Editing a minibinder against a DUF1413 domain-containing protein

The starting design was a 94-residue minibinder directed at a DUF1413 domain-containing protein from Pseudomonadota. All structures and binding effects here were computed rather than measured, and could be mistaken.

Target sequence: MHPPGKPPADFPGTQTQKTMLDEEDIKTRLLGLEPGEFHFPALYGEGWNRLYIGDKVKIGREFLNAVRKGKFPEVEDTGRKKGGGRVYLKRG

Starting design: SYLYYLKYALKEFPPNSDNFFDDFYKMVKKELKKQGSKELKELLEMIKIMKKYWEKYEGDLSQYDVVLLAVQIVEYEGGTPKEVLEKIKKTLGV

This is the structural model for those sequences.
Amino acid sequence: MHPPGKPPADFPGTQTQKTMLDEEDIKTRLLGLEPGEFHFPALYGEGWNRLYIGDKVKIGREFLNAVRKGKFPEVEDTGRKKGGGRVYLKRG
Amino acid sequence: SYLYYLKYALKEFPPNSDNFFDDFYKMVKKELKKQGSKELKELLEMIKIMKKYWEKYEGDLSQYDVVLLAVQIVEYEGGTPKEVLEKIKKTLGV
Repeated sequence: MHPPGKPPADFPGTQTQKTMLDEEDIKTRLLGLEPGEFHFPALYGEGWNRLYIGDKVKIGREFLNAVRKGKFPEVEDTGRKKGGGRVYLKRG
Repeated sequence: SYLYYLKYALKEFPPNSDNFFDDFYKMVKKELKKQGSKELKELLEMIKIMKKYWEKYEGDLSQYDVVLLAVQIVEYEGGTPKEVLEKIKKTLGV
């Protein structure tokens, strides 16, 4: 849970801390993920709902860029969205 | 005020629902039929535009997250639906 009273991501005081996607952690989590479609928050895990919206935007973009660069070859960017956001595919 | 309905949607509908905006729209449309209101008509349009922005956004925010952003903007800065939508658009980069 984020601390109470934090302003929305578009305020000057909401500069996100340097939050970098931990690629080794993501690789480990992908090993435990069953093949099939997923949203990034499910891969990220418990802490997703504690992120400020600006941080969700940034770390989600880092993951998308990493997938597109081939950093996670088992993951395909499907280009589709559903209610939970962008849809990725973990290949079997 | 429209803030009331934004907050109500966040409490009423599941955060990861594929139908969050559609269900929110239907709820407000039912309310509009009971008590015709210019404010409710404006809110319906705001929901449609938020959904359009969410559809253009490439990232991982849920439909719920977009409405939560709207609530946070209204609570912190206030504003009309149009003003809040402009800030949402900027935040999402759409």

The binder met the target mainly through helices 3 and 4 and the loop between them. Binder Trp54 lay along target Lys81, Lys82 and Gly83, a loop that also formed hydrogen bonds with binder Asp18, Tyr57 and Gln63. Binder Asp60 rested against target Phe40 and Trp48, while binder Leu61, Leu68 and Leu69 gathered around target Ile53. Salt bridges joined binder Glu58 to target Arg68 and binder Asp65 to target Lys56. This design was the first incumbent, the running best on which each candidate was built and against which it was judged.

Candidate 1 concerned binder Glu58 to Ser and Asp60 to Glu. The pair was predicted to hurt binding. Glu58 had provided the salt bridge to target Arg68 and a backbone hydrogen bond to target Arg86, and Asp60 had fitted against target Phe40 and Trp48. The candidate could not be placed reliably, so its contacts were unknown. Either the lost charge or the longer acid could have been responsible.

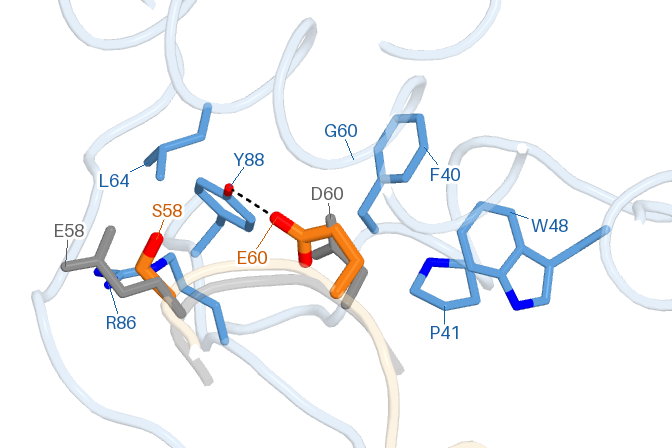
Binder Glu58 to Ser and Asp60 to Glu near target Phe40, Trp48 and Arg86, with old side chains in gray, new ones in orange and target residues in blue. Throughout, dashed lines are the polar contacts of just the one model drawn; some don't hold up in repeat predictions, and the text doesn't count them.

Introducing binder Asp18 to His and Glu77 to Gln in candidate 2 left predicted binding about the same. Asp18 had donated no charge pair but had hydrogen bonded to the backbone of target Gly83, whereas histidine leaned on target Lys82. Gln77 gave up a marginal contact with target Phe11. One modest interaction may have replaced another, and the starting design stayed the incumbent.

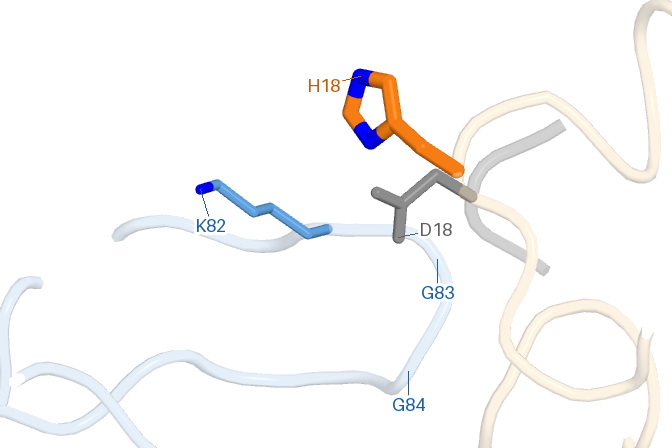
Binder Asp18 to His beside target Lys82, Gly83 and Gly84.

The binder Tyr57 to Val edit in candidate 3 helped predicted binding. Both residues made the same backbone hydrogen bond to target Lys81, and the gains appeared elsewhere. Binder Asp60 acquired a hydrogen bond to the backbone of target Phe40 and contact with target Pro41, and binder Asp65 settled against target Lys56. The smaller, branched side chain may have let the loop seat more closely. This candidate became the incumbent.

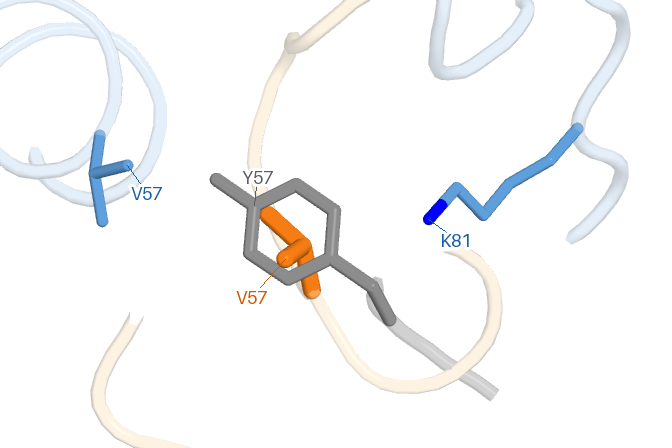
Binder Tyr57 to Val with target Val57 and Lys81.

Candidate 4 brought in binder Trp54 to Ser, which was predicted to hurt binding badly. Tryptophan had covered target Lys81 through Gly83 and made a backbone hydrogen bond to that first lysine. With serine, no dependable arrangement emerged. A broad ring can lie against lysine's carbon chain and glycine's exposed backbone, and serine was probably too small to do so.

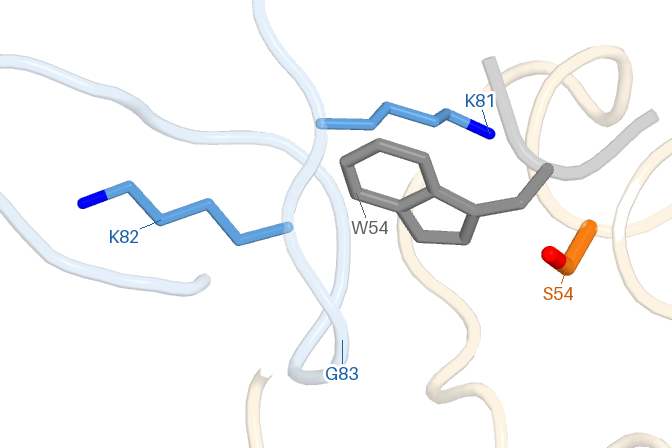
Binder Trp54 to Ser with target Lys81, Lys82 and Gly83.

Introducing binder Thr91 to His in candidate 5 lowered predicted binding. Threonine, in helix 5, had grazed target Gly54 and Val57. Histidine instead brushed target Phe11, Pro12 and Gly13, and binder Ile73 picked up contact with target Phe11. This suggested a rearrangement involving the target's N-terminal stretch, though such light contacts did not explain the decline.

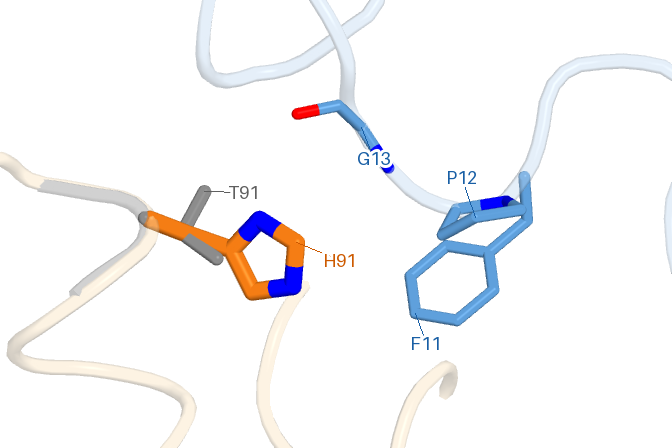
Binder Thr91 to His near target Phe11, Pro12 and Gly13, with the old binder laid onto the new pose.

Candidate 6 combined binder Val57 to Tyr, Gln63 to Glu and Thr91 to Ile. The set was predicted to hurt binding. Position 57 kept its hydrogen bond to target Lys81, position 63 kept its contacts with target Gly83, and Ile91 lay against target Asp10. Binder Asp60 lost its hydrogen bond to target Phe40 and its contact with target Pro41, returning to target Trp48. That reversal fitted the idea that valine at binder position 57 helped seat the loop, although the other edits could have contributed.

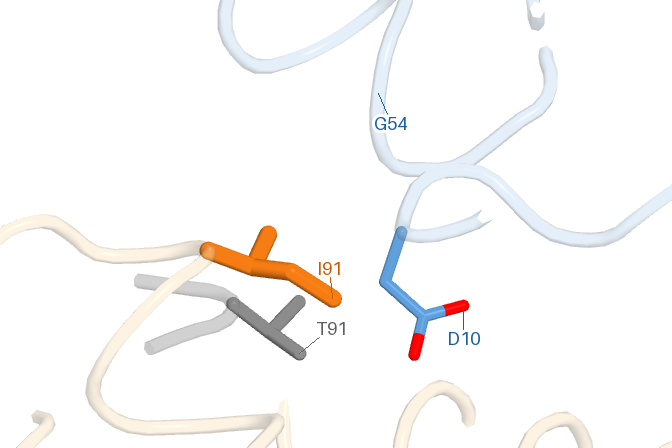
Binder Thr91 to Ile with target Asp10 and Gly54.

The binder Lys56 to Gln, Val57 to Thr and Leu92 to Phe edits in candidate 7 sharply reduced predicted binding. Threonine added a hydrogen bond to target Lys81, while the other two positions shed faint contacts. Elsewhere, binder Asp60 lost its hydrogen bond to target Phe40, and binder Asp65 no longer nestled against target Ile53 and Lys56. The extra polar contact apparently did not offset these losses, which could not be assigned to any one edit.

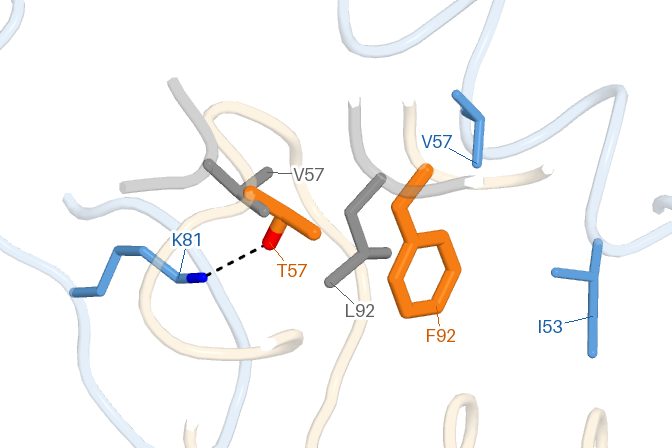
Binder Val57 to Thr and Leu92 to Phe with target Ile53, Val57 and Lys81.

Candidate 8 paired binder Gln63 to Pro with Asp65 to Glu. The pair was predicted to help binding. Proline stayed against target Gly83 but, having no amide hydrogen, lost the backbone hydrogen bond there. Glutamate kept the salt bridge to target Lys56 and also reached target Trp48 with a hydrogen bond. Binder Glu55 gained a backbone hydrogen bond to target Lys81, although some packing along target Lys82 to Gly84 disappeared. Proline may have steadied the start of helix 4, or the longer acid may have supplied the benefit. Both were carried forward in the new incumbent.

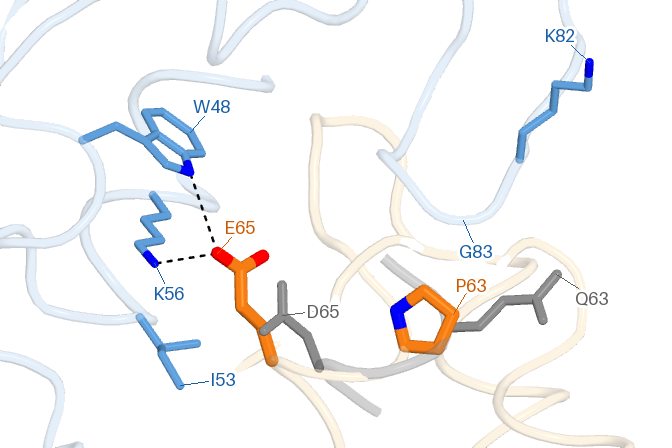
Binder Gln63 to Pro and Asp65 to Glu near target Trp48, Lys56 and Gly83.

Introducing binder Leu61 to Gly in candidate 9 greatly lowered predicted binding. Leucine had sat against target Ile53, Lys56 and Val57, and glycine made no lasting contact. The hydrogen bonds from binder Glu55 to target Lys81 and from binder Asp60 to target Phe40 also vanished. Losing the nonpolar side chain and loosening the loop probably outweighed a new salt bridge between binder Glu58 and target Arg61.

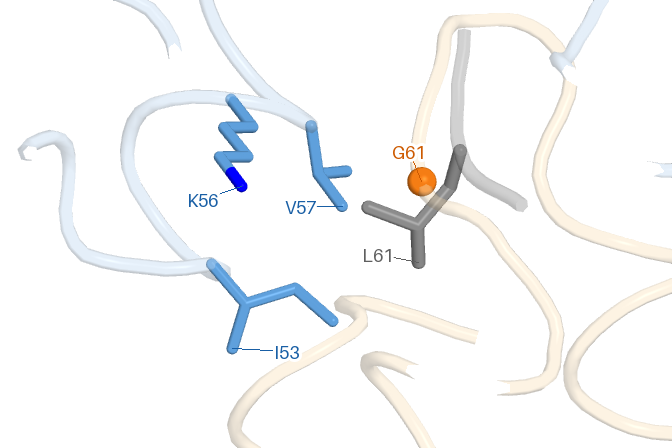
Binder Leu61 to Gly with target Ile53, Lys56 and Val57.

Candidate 10 carried binder Trp54 to Phe, Glu55 to Arg and Leu68 to Ile. Together they were predicted to hurt binding. Phenylalanine held on to target Lys81 but no longer reached target Lys82. Arg55 lacked the backbone hydrogen bond to target Lys81, and Ile68 came away from target Ile53. A smaller ring and a positive charge beside a lysine were both plausible costs, but neither was tested alone.

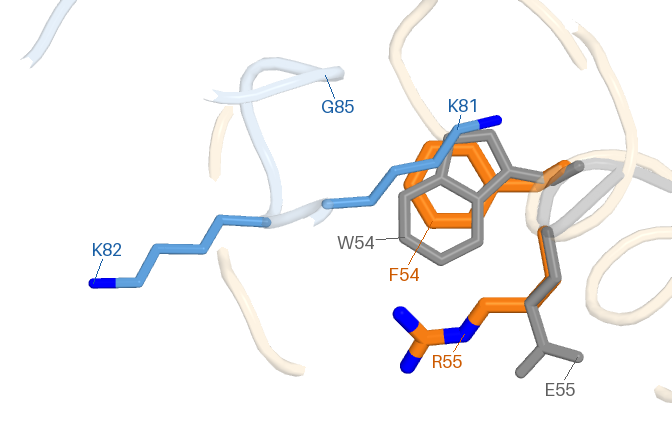
Binder Trp54 to Phe and Glu55 to Arg with target Lys81, Lys82 and Gly85.

The binder Lys52 to Ile edit in candidate 11 was roughly neutral for predicted binding. Neither side chain engaged the target consistently, which probably explained the tolerance. Hydrogen bonding with target Arg86 passed from binder Glu58 to binder Asp60. The edit was not kept.

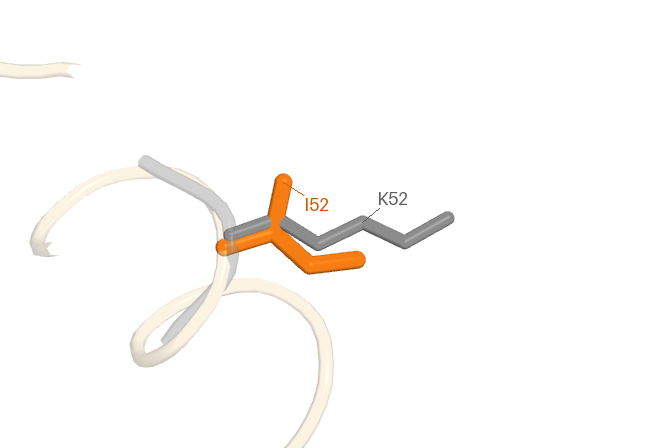
Binder Lys52 to Ile, with no target residue near enough to be drawn.

Candidate 12 concerned binder Asn16 to Tyr, Ser17 to Tyr and Asp18 to Tyr. These were predicted to hurt binding severely. Asn16 had rested on target Gly84, and Asp18 had hydrogen bonded to the backbone of target Gly83. The tyrosines made glancing contacts at most. Binder Pro63 also left target Gly83, and binder Glu55 and Asp60 lost their hydrogen bonds to target Lys81 and Phe40. The run of rings may have been too bulky beside this glycine-rich target loop.

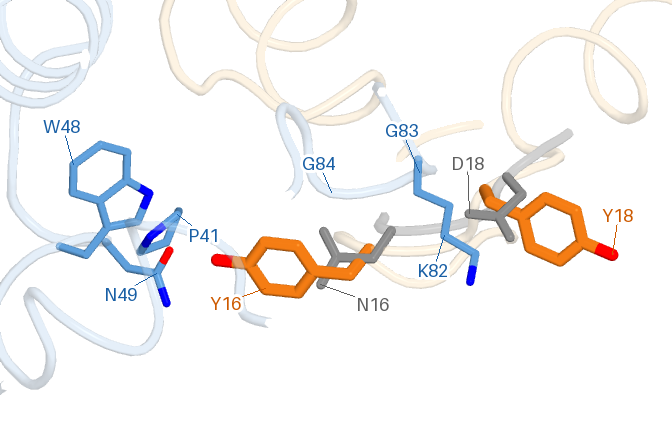
Binder Asn16 to Tyr and Asp18 to Tyr near target Trp48, Asn49, Gly83 and Gly84.

Introducing binder Glu55 to Asp and Leu68 to Phe in candidate 13 lowered predicted binding. Asp55 kept the negative charge but lost the backbone hydrogen bond to target Lys81. Phe68 only skimmed target Ile53, where leucine had made fuller contact. Either loss might have mattered, despite a new hydrogen bond from binder Asp60 to the backbone of target Arg86.

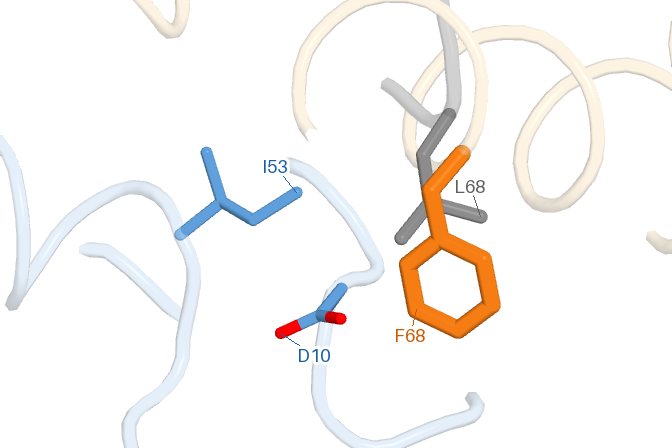
Binder Leu68 to Phe with target Asp10 and Ile53.

The binder Leu68 to Gln, Tyr76 to Lys and Lys90 to Glu edits in candidate 14 helped predicted binding. Gln68 touched target Ile53 more lightly than leucine had. Positions 76 and 90 made no persistent contact before or after, as Tyr76 had already lost its original place against target Pro7, Pro8 and Phe11. The contacts did not account for the gain, though a more polar surface may have suited the binder itself. All three edits passed into the new incumbent.

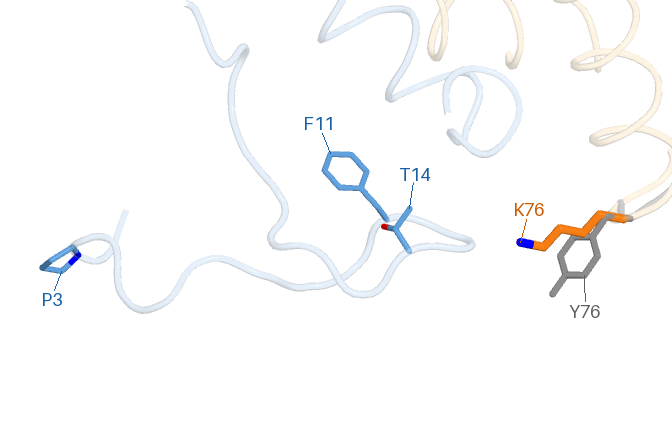
Binder Tyr76 to Lys with target Pro3, Phe11 and Thr14.

Candidate 15 paired binder Val57 to Leu with Leu61 to Lys. The pair was predicted to hurt binding greatly. Valine had made the backbone hydrogen bond to target Lys81, and Leu61 had covered target Ile53, Lys56 and Val57. No trustworthy pose was obtained, and this candidate alone could not separate the two edits.

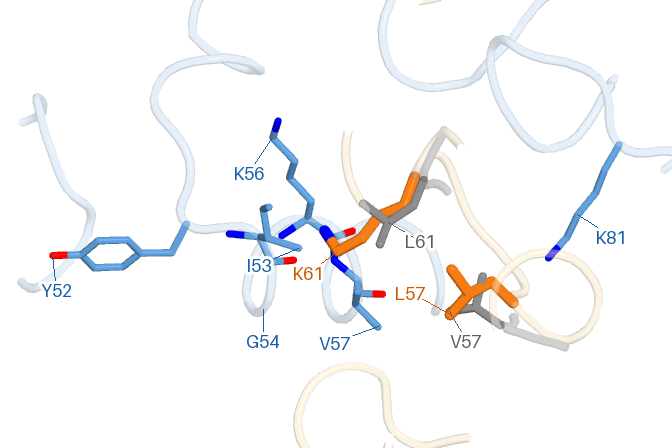
Binder Val57 to Leu and Leu61 to Lys, laid onto the earlier design's pose, near target Ile53, Lys56, Val57 and Lys81.

Introducing binder Leu61 to Lys alone in candidate 16 lowered predicted binding by a large margin. The binder again could not be placed with confidence, so this edit was enough to cause a large loss without a change at position 57. Lysine presumably put a charge against nonpolar target Ile53 and Val57, next to the like charge of target Lys56. Together with the glycine result, this pointed to a need for nonpolar bulk here.

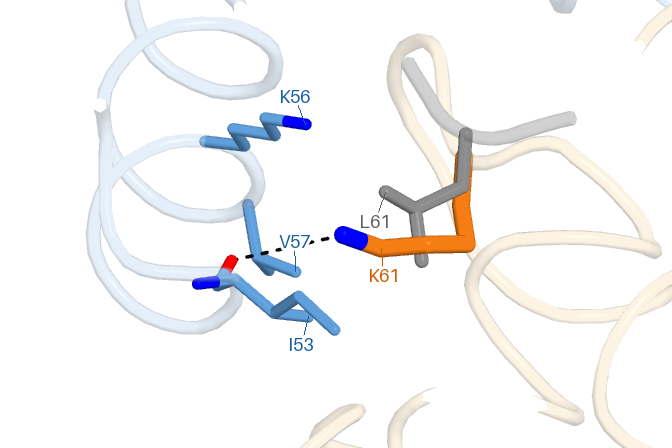
Binder Leu61 to Lys with target Ile53, Lys56 and Val57.

The best design overall was candidate 14, carrying binder Tyr57 to Val, Gln63 to Pro, Asp65 to Glu, Leu68 to Gln, Tyr76 to Lys and Lys90 to Glu. Its predicted binding was far better than that of the starting design, and its interface was modelled with confidence.

Final design: SYLYYLKYALKEFPPNSDNFFDDFYKMVKKELKKQGSKELKELLEMIKIMKKYWEKVEGDLSPYEVVQLAVQIVEKEGGTPKEVLEKIKETLGV

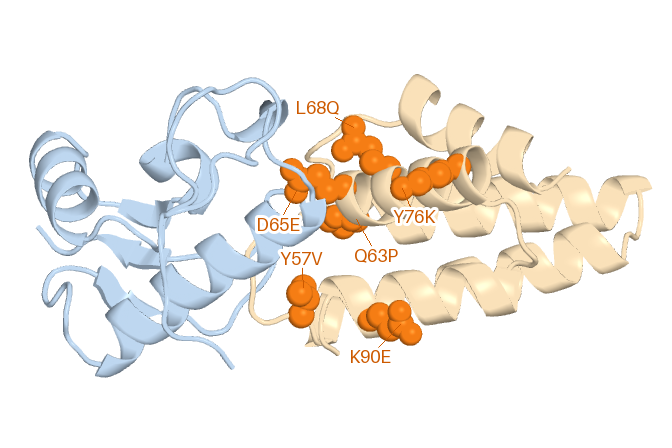
The whole final complex, with the target in pale blue, the binder in pale orange and side chains that differ from the start as orange spheres.

The predictions favored two anchors on the binder: a large aromatic, Trp54, along target Lys81 and Lys82, and an aliphatic residue, Leu61, against target Ile53, Lys56 and Val57. Between them, they preferred valine to tyrosine at binder position 57, with the short acid Asp60 hydrogen bonding to the backbone of target Phe40. Binder Pro63 and Glu65 were favored as a pair, the proline against target Gly83 and the longer acid reaching both target Trp48 and Lys56. Small polar residues at binder positions 16 to 18 suited the target's glycine-rich loop, and binder Gln68, Lys76 and Glu90 were favored as a group despite little direct contact.

The predictions argued against serine at binder position 54, glycine or lysine at 61, histidine at 91, and a run of bulky rings at 16 to 18. Isolated new hydrogen bonds or salt bridges did not rescue candidates that had lost an anchor or disturbed the seating of the loop between the anchors.